# Mutating a minibinder against a Nitrospirota peroxiredoxin

The target is a peroxiredoxin from Nitrospirota.

Target sequence: MHYPYSSRNWRPPVKKIAVIITRGGWNNLLQACEWIALAAASGMEVRGYFRDEAAGRMTKAKIKELTMSSDYRGREAFVRDLLKKENKADLSKLMQTAKETGNVKFSVCKDSLKYFDLRVDELIPELDEVQNAEAFWKEAILPADQVLTF

Starting binder sequence: SSSRPLTIRDGDVVYRIRVRVDEDTDDAVVVVIRSRRRRTSRVERRFRNPRGLSADQLLGLVAAEILASS

Co-folded model of the target and the binder:
Amino acid sequence: MHYPYSSRNWRPPVKKIAVIITRGGWNNLLQACEWIALAAASGMEVRGYFRDEAAGRMTKAKIKELTMSSDYRGREAFVRDLLKKENKADLSKLMQTAKETGNVKFSVCKDSLKYFDLRVDELIPELDEVQNAEAFWKEAILPADQVLTF
Amino acid sequence: SSSRPLTIRDGDVVYRIRVRVDEDTDDAVVVVIRSRRRRTSRVERRFRNPRGLSADQLLGLVAAEILASS
Repeated sequence: MHYPYSSRNWRPPVKKIAVIITRGGWNNLLQACEWIALAAASGMEVRGYFRDEAAGRMTKAKIKELTMSSDYRGREAFVRDLLKKENKADLSKLMQTAKETGNVKFSVCKDSLKYFDLRVDELIPELDEVQNAEAFWKEAILPADQVLTF
Repeated sequence: SSSRPLTIRDGDVVYRIRVRVDEDTDDAVVVVIRSRRRRTSRVERRFRNPRGLSADQLLGLVAAEILASS
């Protein structure tokens, strides 16, 4: 068994997690953000990738809309009020907080921007990169210790 | 003022884009660093900004041009 001889500067390998976020329901995006925050707080390197419906939500205009899945029918007002009281209604702020907590970067799918006719200047500033699936596969998925999908 | 930095990744090609705007002179500076494997190139262009676009708005235009050329 070989250990680095320069042990004074030795650090344990950082665990890496790739998170693919596809569905655009606000409740799904909240779940993704909460798991990302846990990974960041655990010292992991996190790379989040918004595709399809989720990419369509990543604009300044849409990020604060509390659009919920049909399973929330009849409870929307109650849930919105609870989320606001608990400071969970602002997804971009949750994303910014995760980036401040640890090594977190977010990107959006290049093709999804075309599908939703989105310009880069419409996107929330928490998005660090635009990339296609091949780039994310090579740079984030293949080296990851864990992969989560939402 | 300066734009936020933006990275565009297309397969193994990486573009890093930055824009600065000098509101006093109407000048804008765009820097694009393109990397593929071990090769890197840097292009810096200076131009007039008579419409008064923000650095982030200009970043959006540069990004759109790059995305359209793929």

All structures here are predicted, and each verdict on binding comes from scoring their interfaces, not from measurement.

## Round 1: A63L and S70L

With A63L and S70L, the binder is far less likely to bind, by the model. Its helix residue Ala63 rests against target Val120, and its terminal Ser70 hydrogen-bonds to target Lys110. The mutant cannot be placed reliably. Leucine may crowd the first site and cannot hydrogen-bond through its side chain at the second, but either mutation could be responsible.

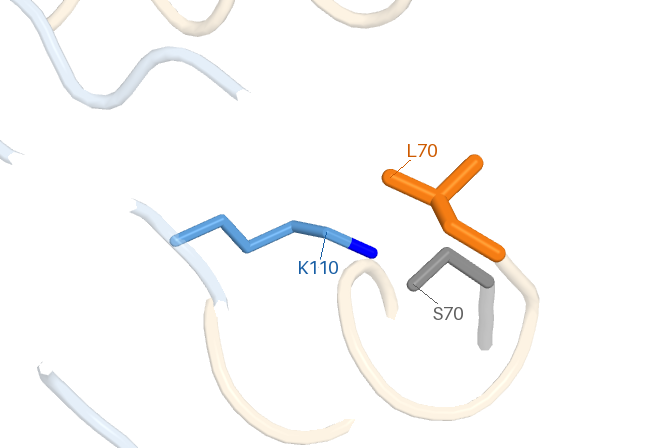
S70L beside target Lys110, with the old side chain gray, the new one orange and target residues blue. Dashes in these pictures mark polar contacts in a single prediction; the discussion ignores those that don't recur across predictions.

## Round 2: T7V and R9F

T7V and R9F, in the binder's first strand, leave predicted binding about level. Val7 retains threonine's backbone hydrogen bonds to target Asp128 and Val130. Phe9 gives up arginine's salt bridge to target Glu129 and backbone bond to Asn132, but reaches Ala135 and bonds through its backbone to Lys110. These changes may cancel, and the starting sequence remains the parent.

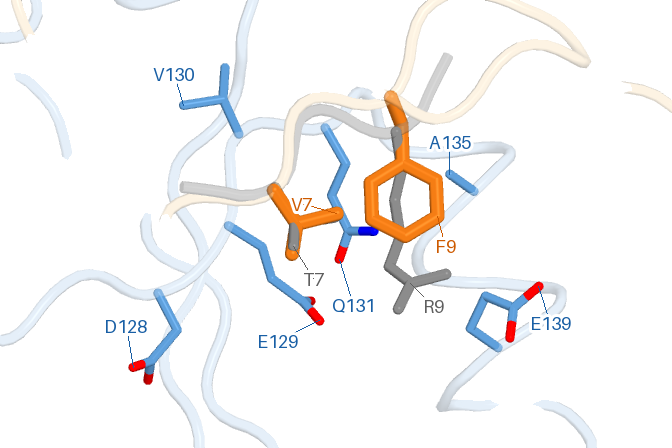
R9F and T7V with target Asp128 through Gln131, Ala135 and Glu139.

## Round 3: V43I and V62A

Combining V43I with V62A makes little difference to the score. Neither binder position, in the fourth strand and the helix respectively, engages the target consistently before or after.

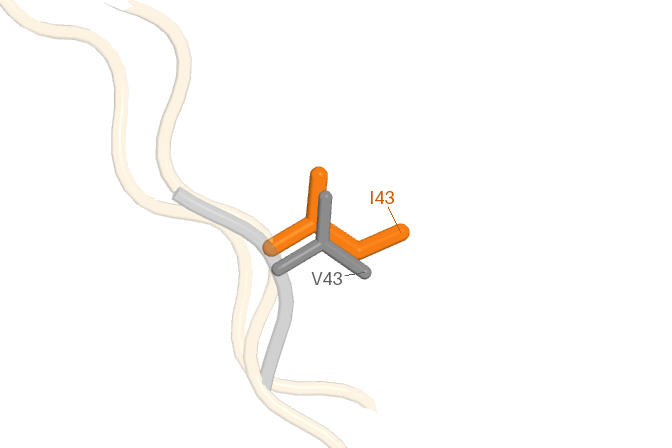
V43I, with no target residue near enough to draw.

## Round 4: L6K and I8V

L6K with I8V gives a far poorer predicted binder. Binder Leu6 and Ile8 only graze the target, both near Val130 and Leu6 also near Val120, yet the mutant has no dependable docking. A charge beside those valines could be costly, as could trimming Ile8; the two effects are not separated.

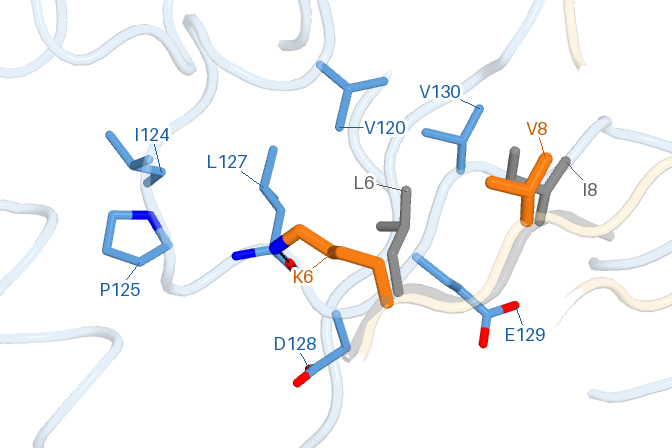
L6K and I8V with target residues including Val120, Leu127 and Val130.

## Round 5: T7I and R9N

The T7I and R9N mutant is predicted to bind more tightly and becomes the parent sequence. Binder Ile7 preserves the strand pairing and lies against target Glu129. Asn9 replaces arginine's salt bridge with hydrogen bonds to target Glu129 and Glu139, keeping the backbone bonds to Val130 and Asn132. A compact amide plausibly suits this acidic patch, though isoleucine may share the credit.

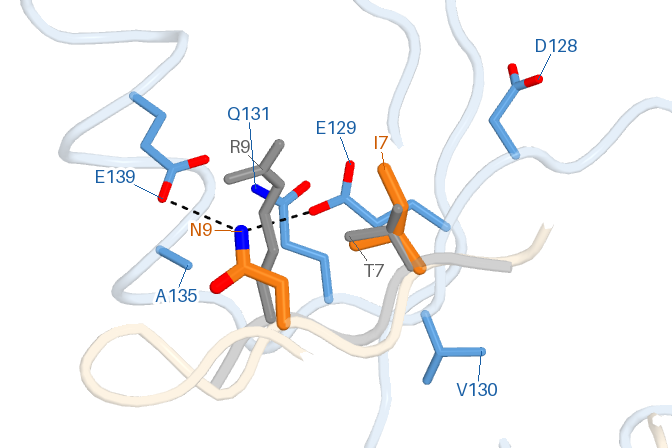
R9N and T7I with target Asp128 through Gln131, Ala135 and Glu139.

## Round 6: L61N

L61N is expected to enhance affinity and is carried forward. Leu61, on the binder's helix, has no persistent partner, whereas Asn61 hydrogen-bonds to target Arg119. Binder Leu6 also settles against target Val120, and binder Asp10 regains a hydrogen bond to Asn132. The benefit may come from a polar residue near the arginine or from these wider adjustments.

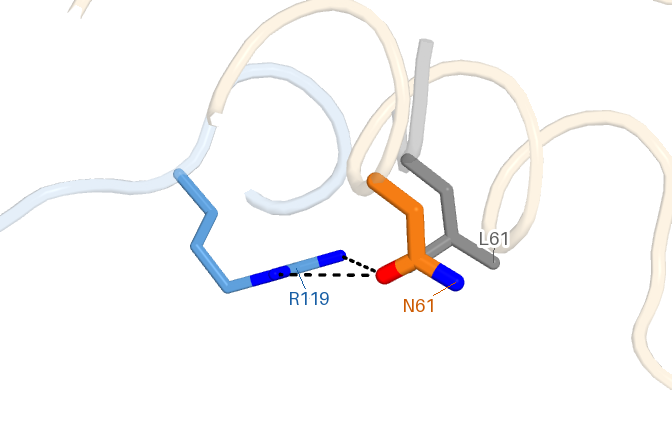
L61N beside target Arg119.

## Round 7: R4W

R4W is inferior by the score. Binder Arg4 hydrogen-bonds to the backbone of target Pro125 and Leu127; tryptophan keeps only the packing against Pro125. Binder Ile7 also loses its backbone bond to target Asp128, suggesting that arginine helps secure this end of the strand.

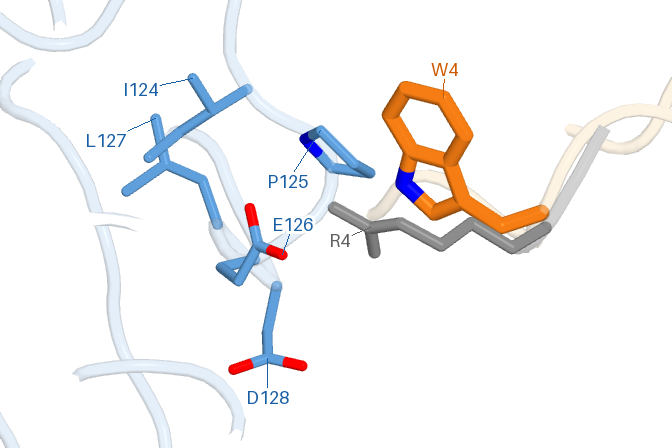
R4W with target Ile124 through Asp128.

## Round 8: T40V

The score is essentially indifferent to T40V. This position in the binder's fourth strand makes no lasting target contact, with or without the hydroxyl.

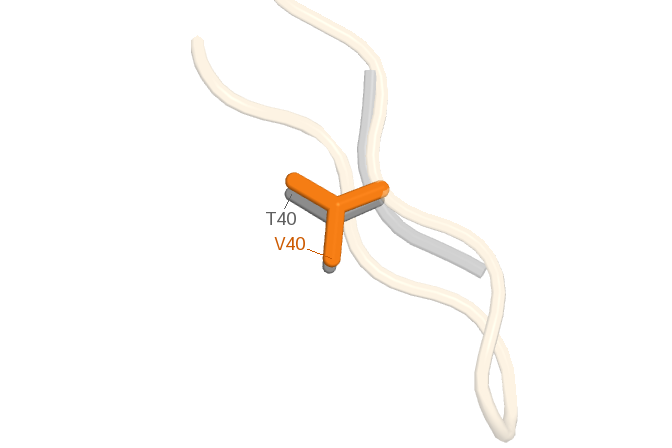
T40V, with no target residue within drawing range.

## Round 9: S1N

S1N leaves expected affinity about where it was. Neither serine nor asparagine at the binder's N-terminus finds a regular partner on the target.

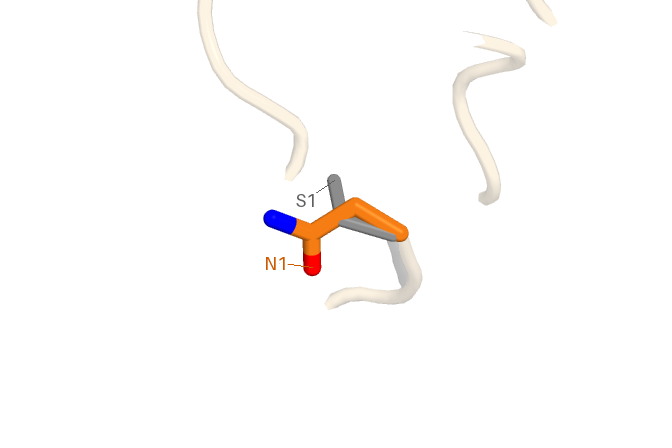
S1N, with no target residue close enough to show.

## Round 10: R51G and A55V

Together, R51G and A55V give a comparable predicted binder. Both binder sites, in a loop and the helix respectively, stay out of the interface, and the parent sequence stands.

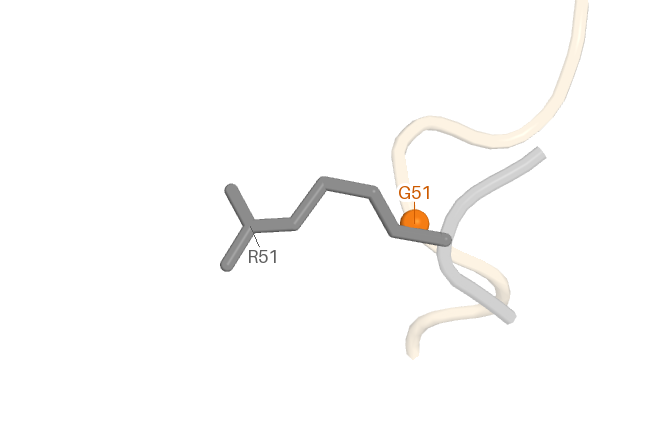
R51G, with no target residue nearby to draw.

## Round 11: P5K and V62A

P5K with V62A is superior by the score, and both join the parent sequence. Binder Pro5 only brushes target Asp128, and neither new residue holds a contact. Instead, binder Leu6 gains packing against target Glu129 and binder Leu59 against Val120, while Asp10 loses a hydrogen bond to Asn132. Removing proline may relax the strand, since V62A was neutral alongside V43I, but P5K is never tested alone.

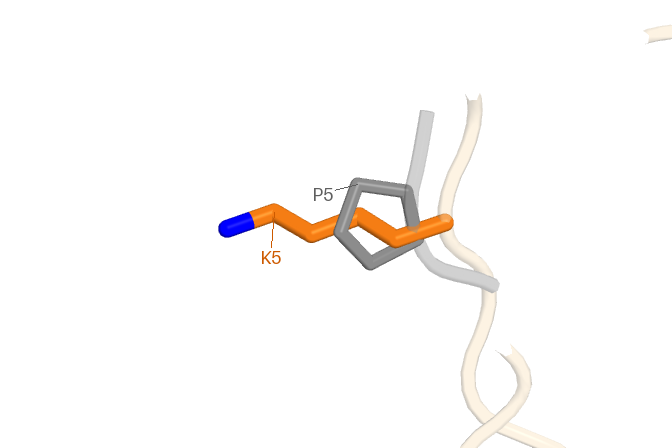
P5K, with no target residue near enough to appear.

## Round 12: I7K and D10N

Predicted binding holds steady with I7K and D10N. Binder Lys7 keeps the strand pairing and adds a salt bridge to target Glu129, while the binder's loop residue 10 trades its salt bridge with target Lys110 for a hydrogen bond. Gain and loss may offset each other, and neither mutation is kept.

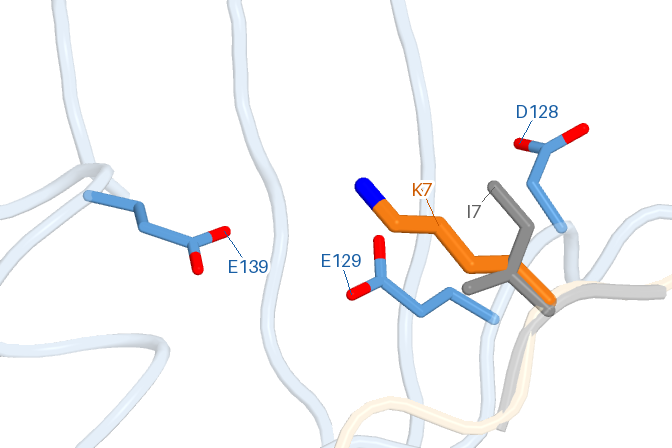
I7K with target Asp128, Glu129 and Glu139.

## Round 13: L6I

L6I is on a par with the parent sequence by the score. Isoleucine covers the same target residues as leucine: Val120, Asp128 and Glu129. Binder Arg4 moves near the like charge of target Lys60, without evident cost.

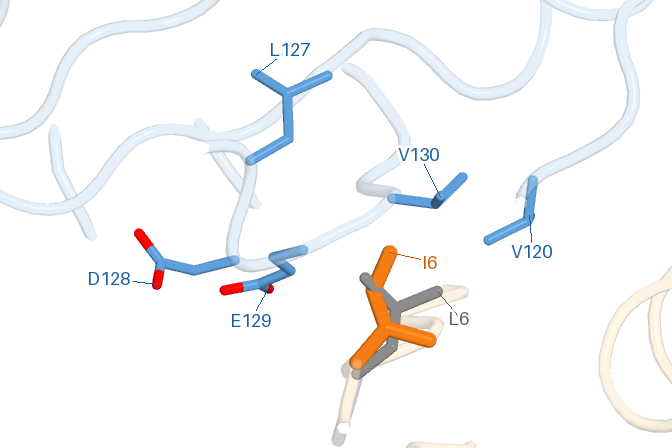
L6I with target Val120 and Leu127 through Val130.

## Round 14: L6I and N9H

Pairing L6I with N9H is expected to reduce affinity. Since L6I alone is neutral, histidine is the likely cause. Binder His9 hydrogen-bonds to target Glu129 and Gln131 but lacks asparagine's bonds to Glu139 and the Asn132 backbone. Binder Asp10 also loses its packing against target Lys110 and its backbone bond to Asn132, so the ring may displace the adjoining loop.

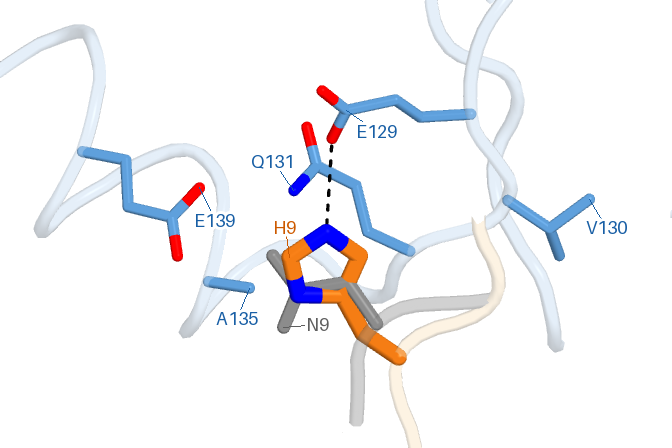
N9H with target Glu129 through Gln131, Ala135 and Glu139.

## Round 15: L6F and A63V

The binder carrying L6F and A63V is predicted to bind more weakly. Phe6 keeps leucine's contacts and adds target Val130, while Val63 still meets target Val120, so lost contacts do not explain the result. Both enlarged side chains touch Val120, and crowding by either is plausible.

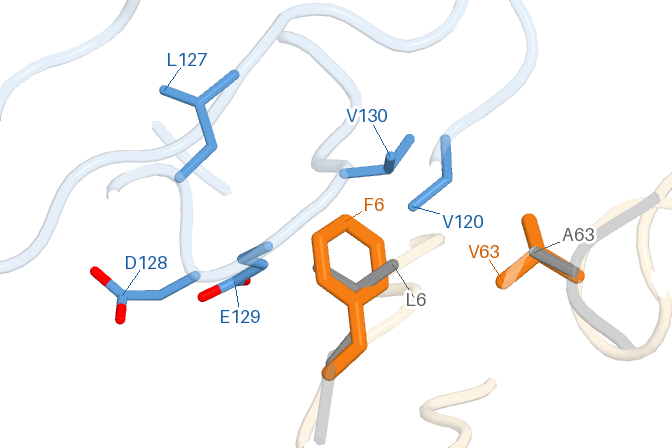
L6F and A63V with target Val120 and Leu127 through Val130.

## Round 16: D10E and N61K

D10E and N61K leave the binder about as likely to bind, by the model. Glu10 reproduces aspartate's contacts, including the salt bridge to target Lys110. Lys61 loses the hydrogen bond to target Arg119, so the earlier gain from L61N may owe more to replacing leucine with something polar than to that bond.

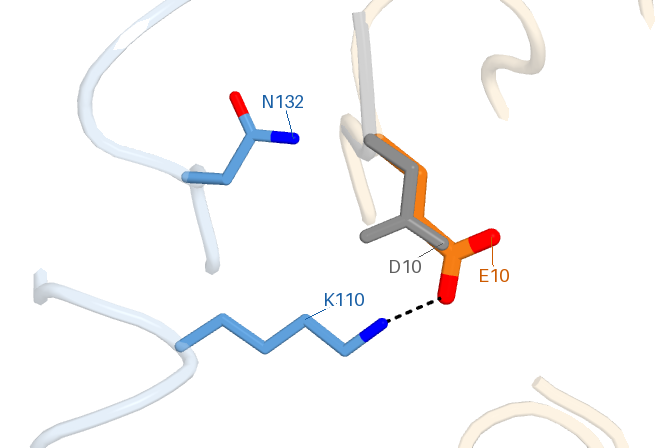
D10E with target Lys110 and Asn132.

## Round 17: D56A and A63T

D56A plus A63T yields a poorer predicted binder. On the binder's helix, Ala56 cannot make aspartate's salt bridge to target Lys60, and Thr63 only skims target Val120, against which alanine sits closely. Either loss could matter, although every mutant with a larger residue 63 has fared worse.

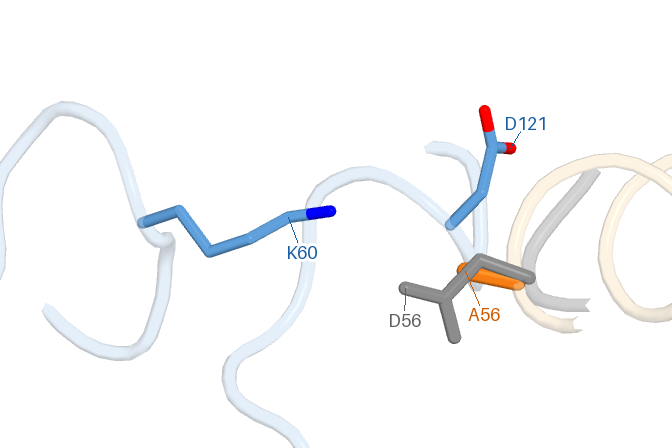
D56A with target Lys60 and Asp121.

## Round 18: D56N

With D56N, the score hardly moves. Binder Asn56 exchanges the salt bridge to target Lys60 for packing against Asp121 and a hydrogen bond to its backbone. The charge appears dispensable when another polar contact replaces it.

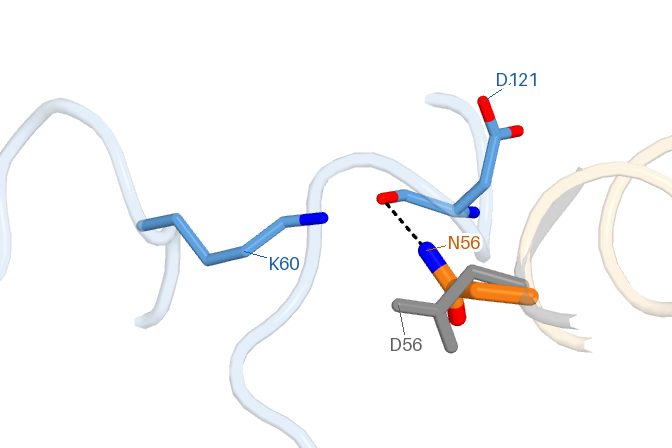
D56N with target Lys60 and Asp121.

## Round 19: S70D

S70D brings no clear change in predicted affinity. The binder's hydrogen bond to target Lys110 becomes a salt bridge, perhaps worth little at a chain end where water competes. Serine is retained.

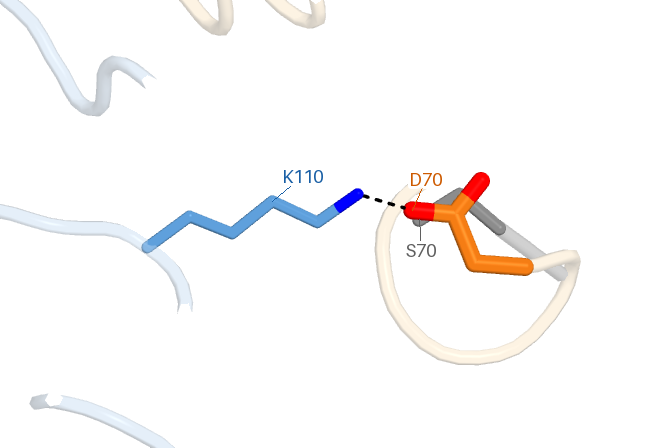
S70D beside target Lys110.

## The resulting design

The best design is the parent sequence from round 11, carrying P5K, T7I, R9N, L61N and V62A. It is far superior to the start by the score, and its interface is predicted with confidence.

Final binder sequence: SSSRKLIINDGDVVYRIRVRVDEDTDDAVVVVIRSRRRRTSRVERRFRNPRGLSADQLLGNAAAEILASS

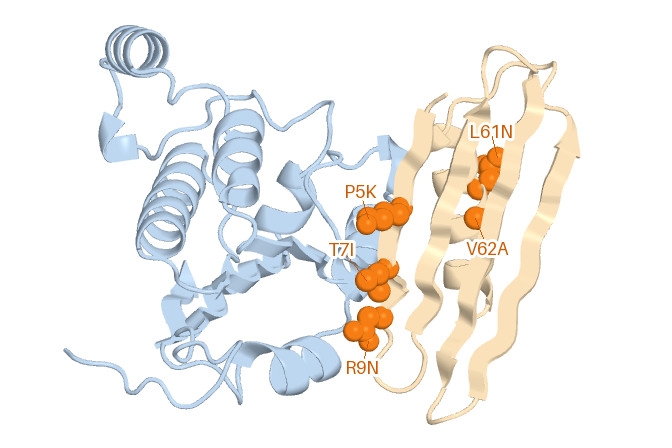
The final complex, with the target pale blue, the binder pale orange and side chains that differ from the start as orange spheres.

## What this target wants from a binder

The predictions favor a binder strand whose residues 7 and 9 pair through their backbones with target Asp128, Val130 and Asn132. Position 7 appears tolerant, while position 9 does best as asparagine, reaching target Glu129 and Glu139. Arginine is preferred to tryptophan at binder position 4, beside target Pro125, and the best design has lysine in place of proline at 5.

Around target Val120, the model favors closely fitted nonpolar binder residues: leucine or isoleucine at 6, leucine at 59 and alanine at 63. Lysine or phenylalanine at 6 and anything larger at 63 are best avoided, though each was tried only alongside another mutation.

At the edges, the predictions favor polar binder residues at 10 and 70 for target Lys110, which binder Leu67 also touches, at 56 near target Lys60 and Asp121, and at 61 near target Arg119. Neutral hydrogen-bonding groups appear to serve about as well as charged ones there, so an extra salt bridge is no guarantee of tighter predicted binding.